# Nanobody substitutions against a Campylobacter mercury transporter

The starting design was a 121-residue nanobody directed at a Campylobacter mercury transporter, of which the sequence shown may be a single domain. Residues are numbered sequentially along each chain, not by an antibody scheme.

Target: MKKLFLSFLCLSSFVLADQTYYLNVKNMNCGGCARNIEKLSNTVATVISMNYDLQTKDVNLTIKDNDDIKKVLNIIEEKGYKVKLKD

Starting nanobody: QVQLQESGGGLVQAGGSLRLSCAASGRTFSIFTMGWFRQAPGKEREFVAAINWIRGTTNYADSVKGRFTISRDNAKNTVYLQMNSLKPEDTAVYYCAASNWVSDLSEFDYWGQGTQVTVSS

Structure prediction before any mutation:
């Protein structure tokens, strides 16, 4: 039971993992900004989830495994947001 | 996590040219801007030039426009600073810098150790 459960979880996680990116958006000052960032991101990627904190300006963005985070970063910068991809 | 190694500094006569290199290694996936700063004795460190890794956009300090050219080699994770028409006032320690910000130039996260450039009259 334990070994089979762990093997199944490892295989499932490896095959199905979407990618979460940790961003900081220095001028995301309101919920409307966050909604706009999500909308823009969805034009170039499939956004699975987006969580944000207006105090820290942090954004946790999950997109499909094969989507390109650099296209997302580019589109939100084009609209005047200043973004950092955290290391 | 990211290491920056400068090379190419040295002594050169006024009017001469010098090319600086900076190689980035380590976890370079989230490096989007690299650039150069310089610090002369008794002065504050100042911005010289930067290049954006996504768009290829360059920015220069007014004091070096037309004389210095920044360029990149993406395959080698390396930036270059071609310095032409050098003047004694270009004498400084030149620092390579790199940033996780996509385009913002007000903050740089990683710094090299510096390379001395000396321009004699």
């Amino acid at each position: 039971m334990k070994k089979l459960f762990l093997s199944f979880l490892c295989l499932s996680s490896f095959v199905l993992a979407d990618q979460t990116y940790y961003l900081n958006v220095k001028n995301m000052n309101c919920g409307g900004c966050a909604r706009n960032i999500e909308k823009l991101s969805n034009t170039v990627a499939t956004v699975i989830s987006m969580n944000y904190d207006l105090q820290t300006k942090d954004v946790n963005l999950t997109i499909k495994d094969n989507d390109d985070i650099k296209k997302v970063l580019n589109i939100i910068e084009e609209k005047g947001y200043k973004v950092k991809l955290k290391d | 996590q990211v290491q920056l190694q400068e090379s190419g500094g040295g002594l050169v006569q006024a009017g001469g040219s010098l090319r600086l290199s900076c190689a980035a290694s380590g976890r370079t996936f989230s490096i989007f801007t690299m650039g150069w700063f310089r610090q002369a004795p008794g002065k504050e460190r100042e911005f010289v030039a930067a290049i954006n890794w996504i768009r290829g956009t360059t920015n220069y300090a007014d004091s070096v426009k037309g004389r210095f050219t920044i360029s990149r080699d993406n395959a080698k994770n390396t930036v270059y600073l071609q310095m032409n028409s050098l003047k004694p006032e270009d004498t400084a320690v030149y620092y390579c810098a790199a940033s996780n910000w996509v385009s913002d130039l007000s903050e740089f996260d990683y710094w090299g150790q510096g390379t001395q450039v000396t321009v004699s009259s």

No binding was measured; every structure and outcome here is a computational prediction.

The nanobody sat across a helix and a strand of the target. Its CDR3 loop ran along the strand, where binder N100 and V102 made backbone hydrogen bonds with target L85 and V83. Between them, W101 lay against target K26, K82, V83 and K84. Binder S103 hydrogen-bonded to target E77, while D104 and E107 formed salt bridges with target K26, and D109 with target K84.

From CDR1, F29 and F32 covered a largely greasy patch formed by target I69, K70, L73 and L85. From CDR2, R55 hydrogen-bonded to target N74. Each mutant was built on and compared with the best design so far, called the current lead.

## 1. Mutant F32R, R55G, T57S

With F32R in CDR1 and R55G and T57S in CDR2, the modelled interface deteriorated sharply, and no reliable pose emerged. F32 had rested on target K70, L73 and L85, R55 had bonded to target N74, and T57 had no consistent contact. A charged arginine probably suited the leucine patch poorly, but glycine also removed a bonding side chain, so the blame cannot be assigned.

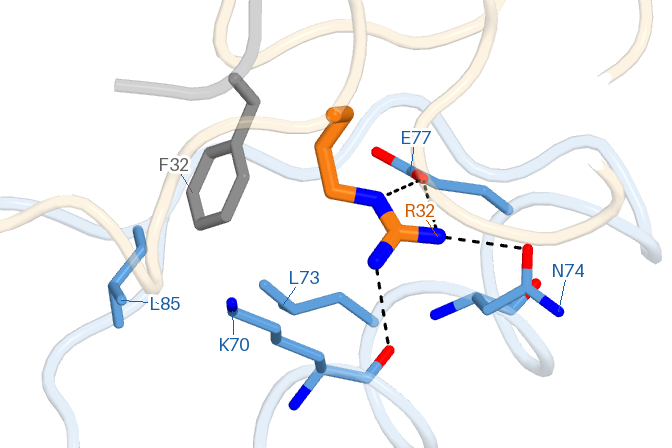
F32R near target K70, L73 and L85, with the old side chain gray, the new one orange and target residues blue. Each close-up shows one of several predicted models, with close polar atoms joined by dashes; the discussion ignores those that don't recur across predictions.

## 2. Mutant N100R, W101D, D109A

The CDR3 substitutions N100R, W101D and D109A underperformed badly in silico, leaving the binder's placement uncertain. Together they put a positive charge beside target K84, removed the acid paired with that lysine, and stripped away the tryptophan ring covering the strand. Any of these could have contributed.

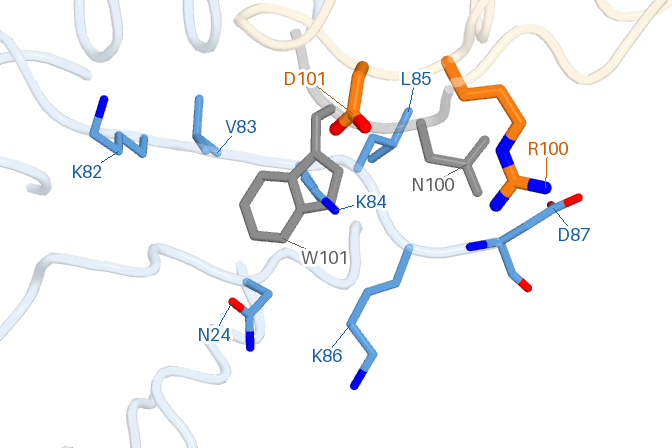
W101D and N100R beside target K82, V83, K84 and L85.

## 3. Mutant S30R

S30R, in CDR1, was expected to reduce affinity. Serine had touched target L85. Arginine kept that contact, reached target D87 and hydrogen-bonded to the backbone of target K86. These additions do not explain the decline, though confining a long, flexible side chain may have cost more than it returned.

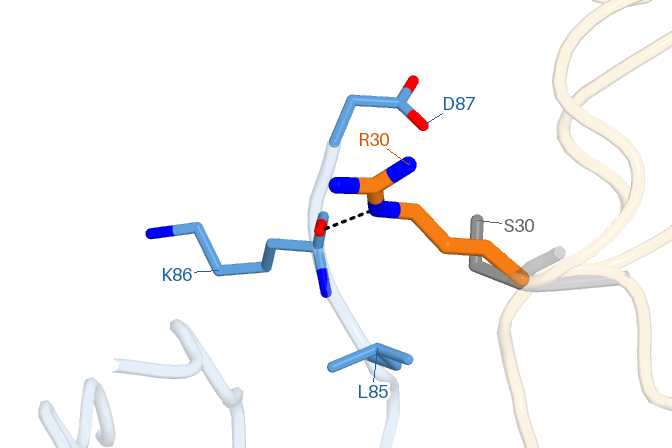
S30R next to target L85, K86 and D87.

## 4. Mutant S103N

The modelled interaction got weaker with S103N in CDR3. Asparagine preserved serine's hydrogen bond to target E77 and also pressed against that residue, while binder R55 gained a salt bridge to it. The contacts offer no clear cause; perhaps the site preferred a smaller side chain.

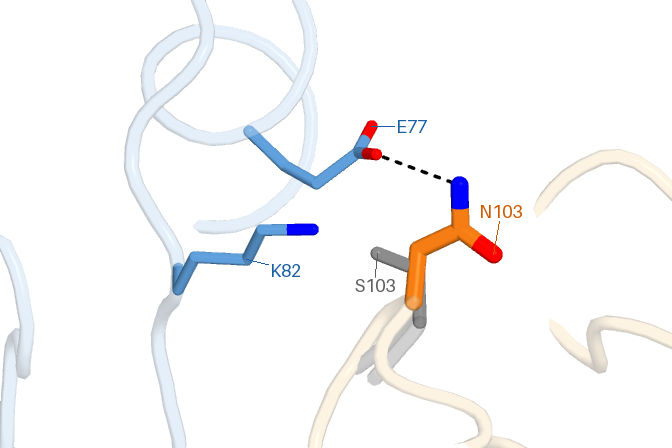
S103N with target E77 and K82.

## 5. Mutant S103D

S103D, at the same CDR3 position, underperformed in silico. Serine's hydrogen bond to target E77 gave way to a negative charge close to that glutamate, so repulsion was a likely factor. Since both replacements were larger than serine, size may also have mattered. The starting design remained the current lead.

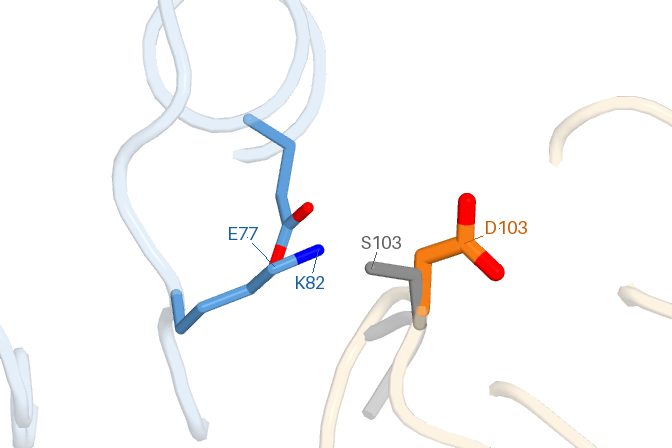
S103D near target E77 and K82.

## 6. Mutant I54F, Y110H

Pairing I54F in CDR2 with Y110H in CDR3 improved the modelled interface. Isoleucine had only grazed target K70 and N74 on the helix, whereas phenylalanine settled against both. Position 110 merely brushed target D87 before and after, and binder R55 lost a hydrogen bond to target N74. The broader ring at 54 was the more plausible source of the gain, although neither substitution was tested alone.

Both were carried forward. In this new lead, binder S30 also hydrogen-bonded to target D87, and binder S106 to target K26.

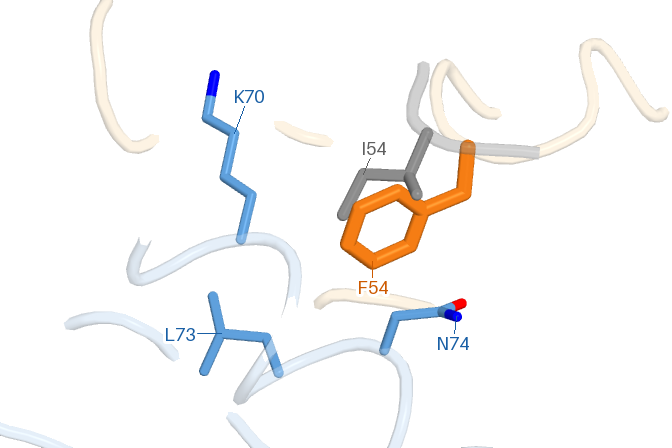
I54F beside target K70, L73 and N74.

## 7. Mutant S30Y, N100R, D104K

S30Y in CDR1, with N100R and D104K in CDR3, was expected to reduce affinity greatly and gave no dependable pose. Tyrosine added bulk where serine had met target L85 and D87. Arginine replaced a residue lying on target K84, and lysine replaced a salt-bridge partner of target K26. Positive charges facing lysines were plausible culprits, but their effects were not separated.

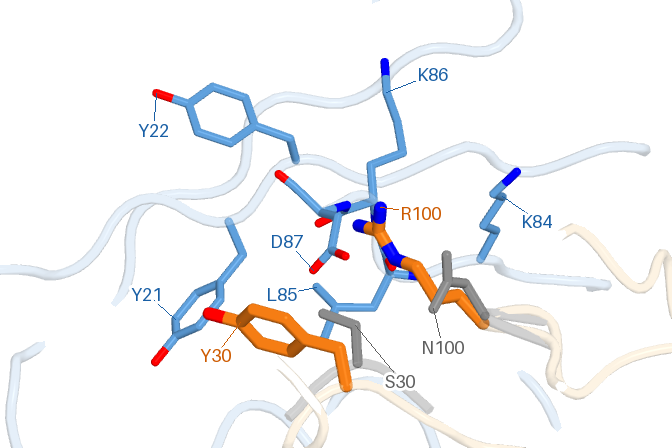
N100R and S30Y, laid onto the earlier design's pose, near target K84, L85, K86 and D87.

## 8. Mutant N100D

With N100D alone in CDR3, the modelled interaction became much weaker, and the binder could not be placed with confidence. Asparagine had lain against target K84 while its backbone bonded to target L85. An acid beside a lysine looks attractive, so the contacts do not explain this result. The neutral amide may have supported the loop's shape, or a charge may have been costly to bury there.

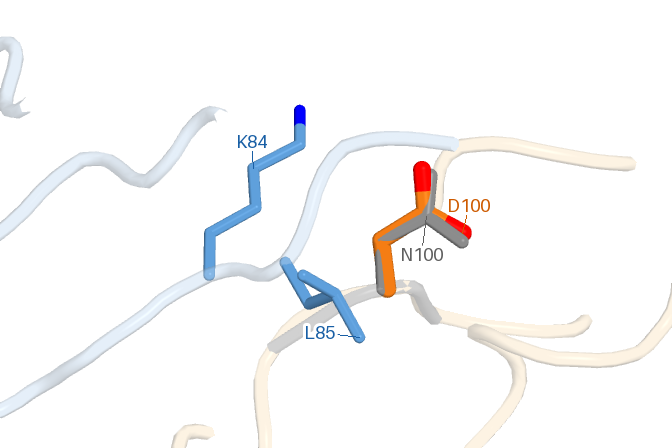
N100D with target K84 and L85.

## 9. Mutant W101Y, S106Y, D109E

Combining W101Y, S106Y and D109E in CDR3 made the modelled interface deteriorate severely, with no trustworthy pose. The ring over target K26 and K82 to K84 became smaller, the serine bonded to target K26 became bulky, and the acid paired with target K84 became longer. Two of these changes look conservative, yet the combination was not tolerated.

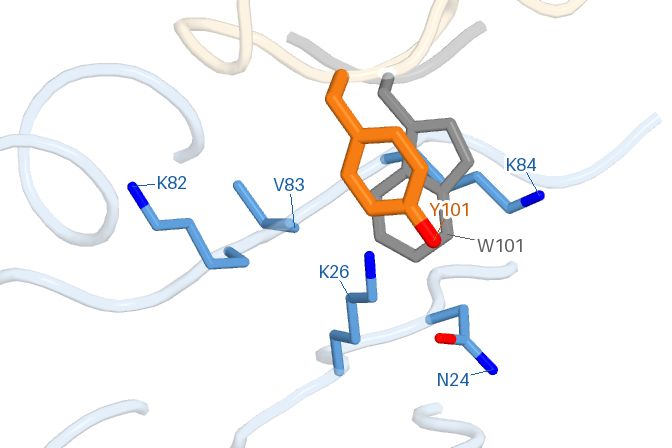
W101Y near target K26, K82, V83 and K84.

## 10. Mutant F29L, F54W, S106R

F29L in CDR1, F54W in CDR2 and S106R in CDR3 together underperformed by a wide margin in silico. Leucine at 29 kept only target L85, losing I69 and K70. Tryptophan at 54 still rested on target K70 and N74. Arginine at 106 lost the hydrogen bond to target K26, although binder E107 regained its salt bridge there. Reduced coverage of the helix and a positive charge near K26 were both possible causes.

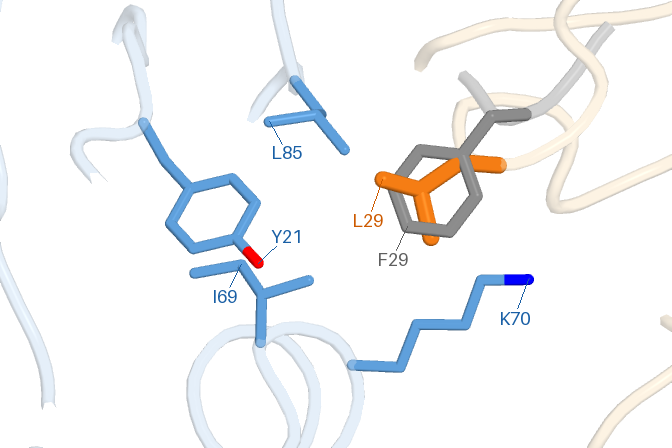
F29L with target Y21, I69, K70 and L85.

## 11. Mutant S106T

S106T in CDR3 left the modelled interface essentially unchanged. Serine's hydrogen bond to target K26 dwindled to a glancing contact with threonine, suggesting that this bond contributed little. The current lead kept serine.

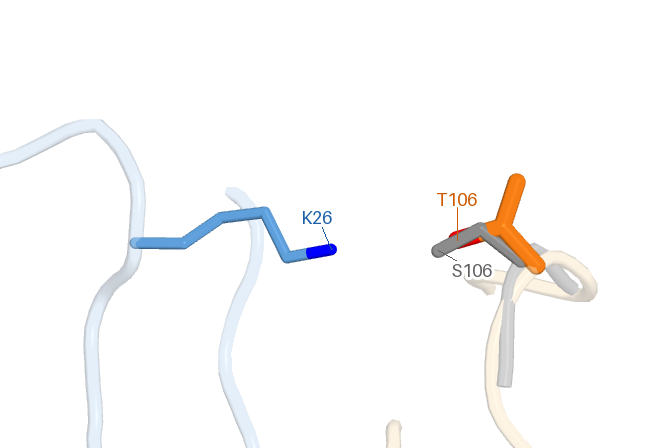
S106T beside target K26.

## 12. Mutant D104T, S106T

When D104T accompanied S106T in CDR3, the modelled interaction got far weaker. Both positions lost their hold on target K26, and neither threonine found a stable partner. Binder S103 also lost its bond to target E77, despite gains between binder R55 and target N74 and between binder E107 and target K26.

Because S106T alone had been neutral, the result implicated D104T, by itself or in combination. Threonine may have given up a contact without replacing it, while unsettling the neighboring S103.

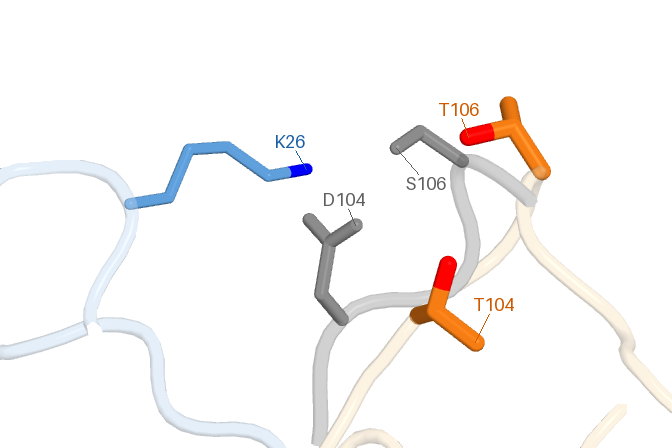
D104T and S106T near target K26.

## 13. Mutant W101Q

W101Q in CDR3 was expected to reduce affinity substantially, and the pose became unreliable. This single substitution isolated the importance of the tryptophan. Its broad ring had lain among target K26, K82, V83 and K84. Lysines have long hydrocarbon stems that pack well against aromatic faces, and glutamine probably could not supply that surface.

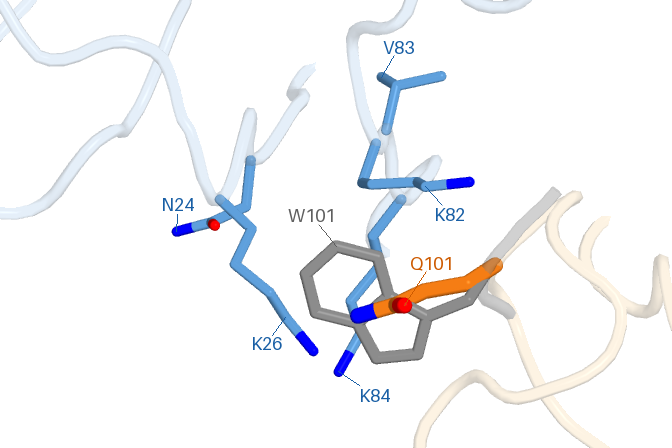
W101Q, laid onto the earlier design's pose, with target K26, K82, V83 and K84.

## 14. Mutant S30W, W101K, S103N

The modelled interface deteriorated drastically with S30W in CDR1 plus W101K and S103N in CDR3, and no convincing pose remained. Tryptophan replaced the small serine beside target L85 and D87, while lysine at 101 faced the target's own lysines. S103N, at the contact with target E77, had already been unfavorable alone. Losing the ring at 101 might have sufficed, but this mutant could not show that.

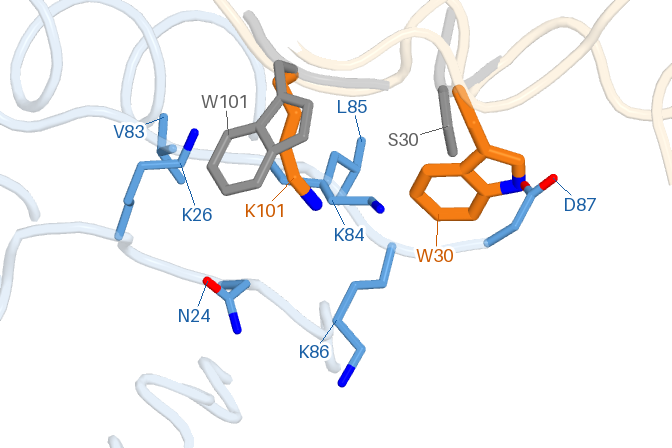
S30W and W101K, laid onto the earlier design's pose, near target K26, K84, L85 and D87.

## 15. Mutant V102G, S103D, D109L

V102G, S103D and D109L, all in CDR3, underperformed heavily in silico and left the binding mode unresolved. Valine had nestled against target L73, E77 and V83 while pairing its backbone with V83. Glycine removed that side chain and probably loosened the loop. The mutant also repeated the unfavorable acid beside target E77 and removed the salt-bridge partner of target K84, so valine's share remained uncertain.

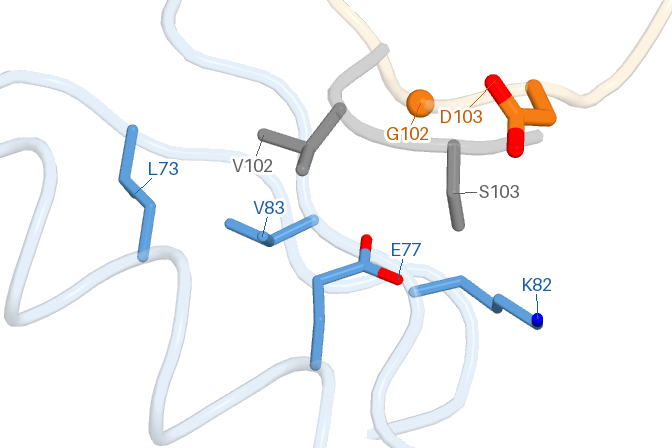
V102G and S103D, laid onto the earlier design's pose, with target L73, E77 and V83.

## 16. Mutant N52S

N52S in CDR2 was expected to enhance affinity. Neither asparagine nor serine made lasting contact with the target, but their neighbors gained some: binder W53 met target N74, and binder F54 reached target E77 and E78. The smaller residue probably let the loop bring its aromatic rings against the helix. This mutant became the current lead.

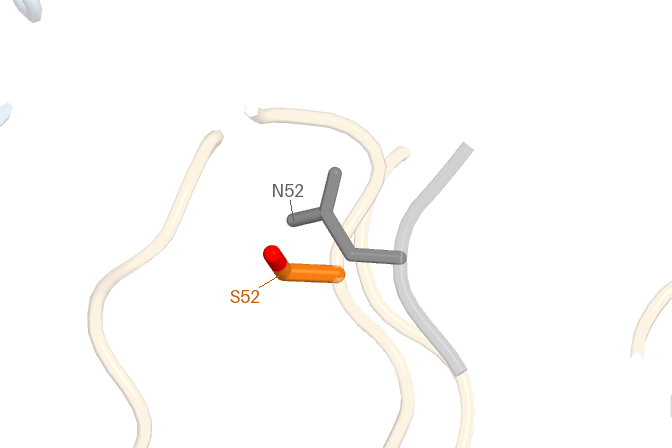
N52S, with no target residue close enough to be drawn.

## 17. Mutant D104V, S106D, D109N

With D104V, S106D and D109N in CDR3, the modelled interaction got stronger. Valine gave up the salt bridge to target K26 and instead leaned on target K82. D106 and N109 had no persistent contacts, ending the bonds from those positions to target K26 and K84. Binder E107 took up a salt bridge with K26, while W101 lost a contact with target N24.

Unlike threonine in mutant 12, valine found a new partner, which may explain the difference, though no substitution here was isolated. Evidently the salt bridges from 104 and 109 were dispensable in this setting. All three substitutions were kept.

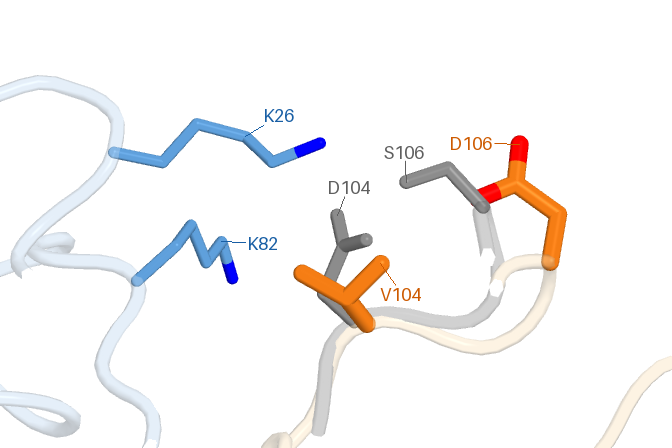
D104V and S106D near target K26 and K82.

## What this target wants from a binder

The best design overall was mutant 17, carrying N52S, I54F, D104V, S106D, D109N and Y110H. It far outperformed the starting design in silico, and its interface was predicted with confidence.

Final nanobody: QVQLQESGGGLVQAGGSLRLSCAASGRTFSIFTMGWFRQAPGKEREFVAAISWFRGTTNYADSVKGRFTISRDNAKNTVYLQMNSLKPEDTAVYYCAASNWVSVLDEFNHWGQGTQVTVSS

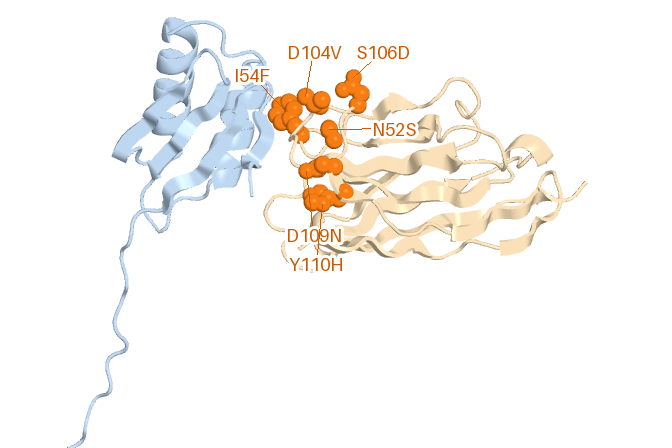
The whole final complex, with the target pale blue, the binder pale orange and side chains that differ from the start as orange spheres.

The predictions favored a CDR3 that paired its backbone with target V83 and L85. They called for neutral asparagine at binder position 100, tryptophan at 101 among the target's lysines, and a small, uncharged hydrogen-bond donor at 103 facing target E77. Valine at 102 filled the space by target L73 and V83, although it was never changed alone.

Around that core, the favored design placed F29 and F32 over target K70 and L85 and the nearby greasy residues. W53 and F54 lay along the target helix, apparently helped by a small residue at 52. Binder V104 rested on target K82, and E107 supplied the salt bridge to target K26.

The predictions argued against charge at binder position 100, loss of the tryptophan at 101, larger or acidic residues at 103, and arginine at 30. Overall, they favored close packing around a preserved backbone pairing, while extra polar contacts were no guarantee of a better design.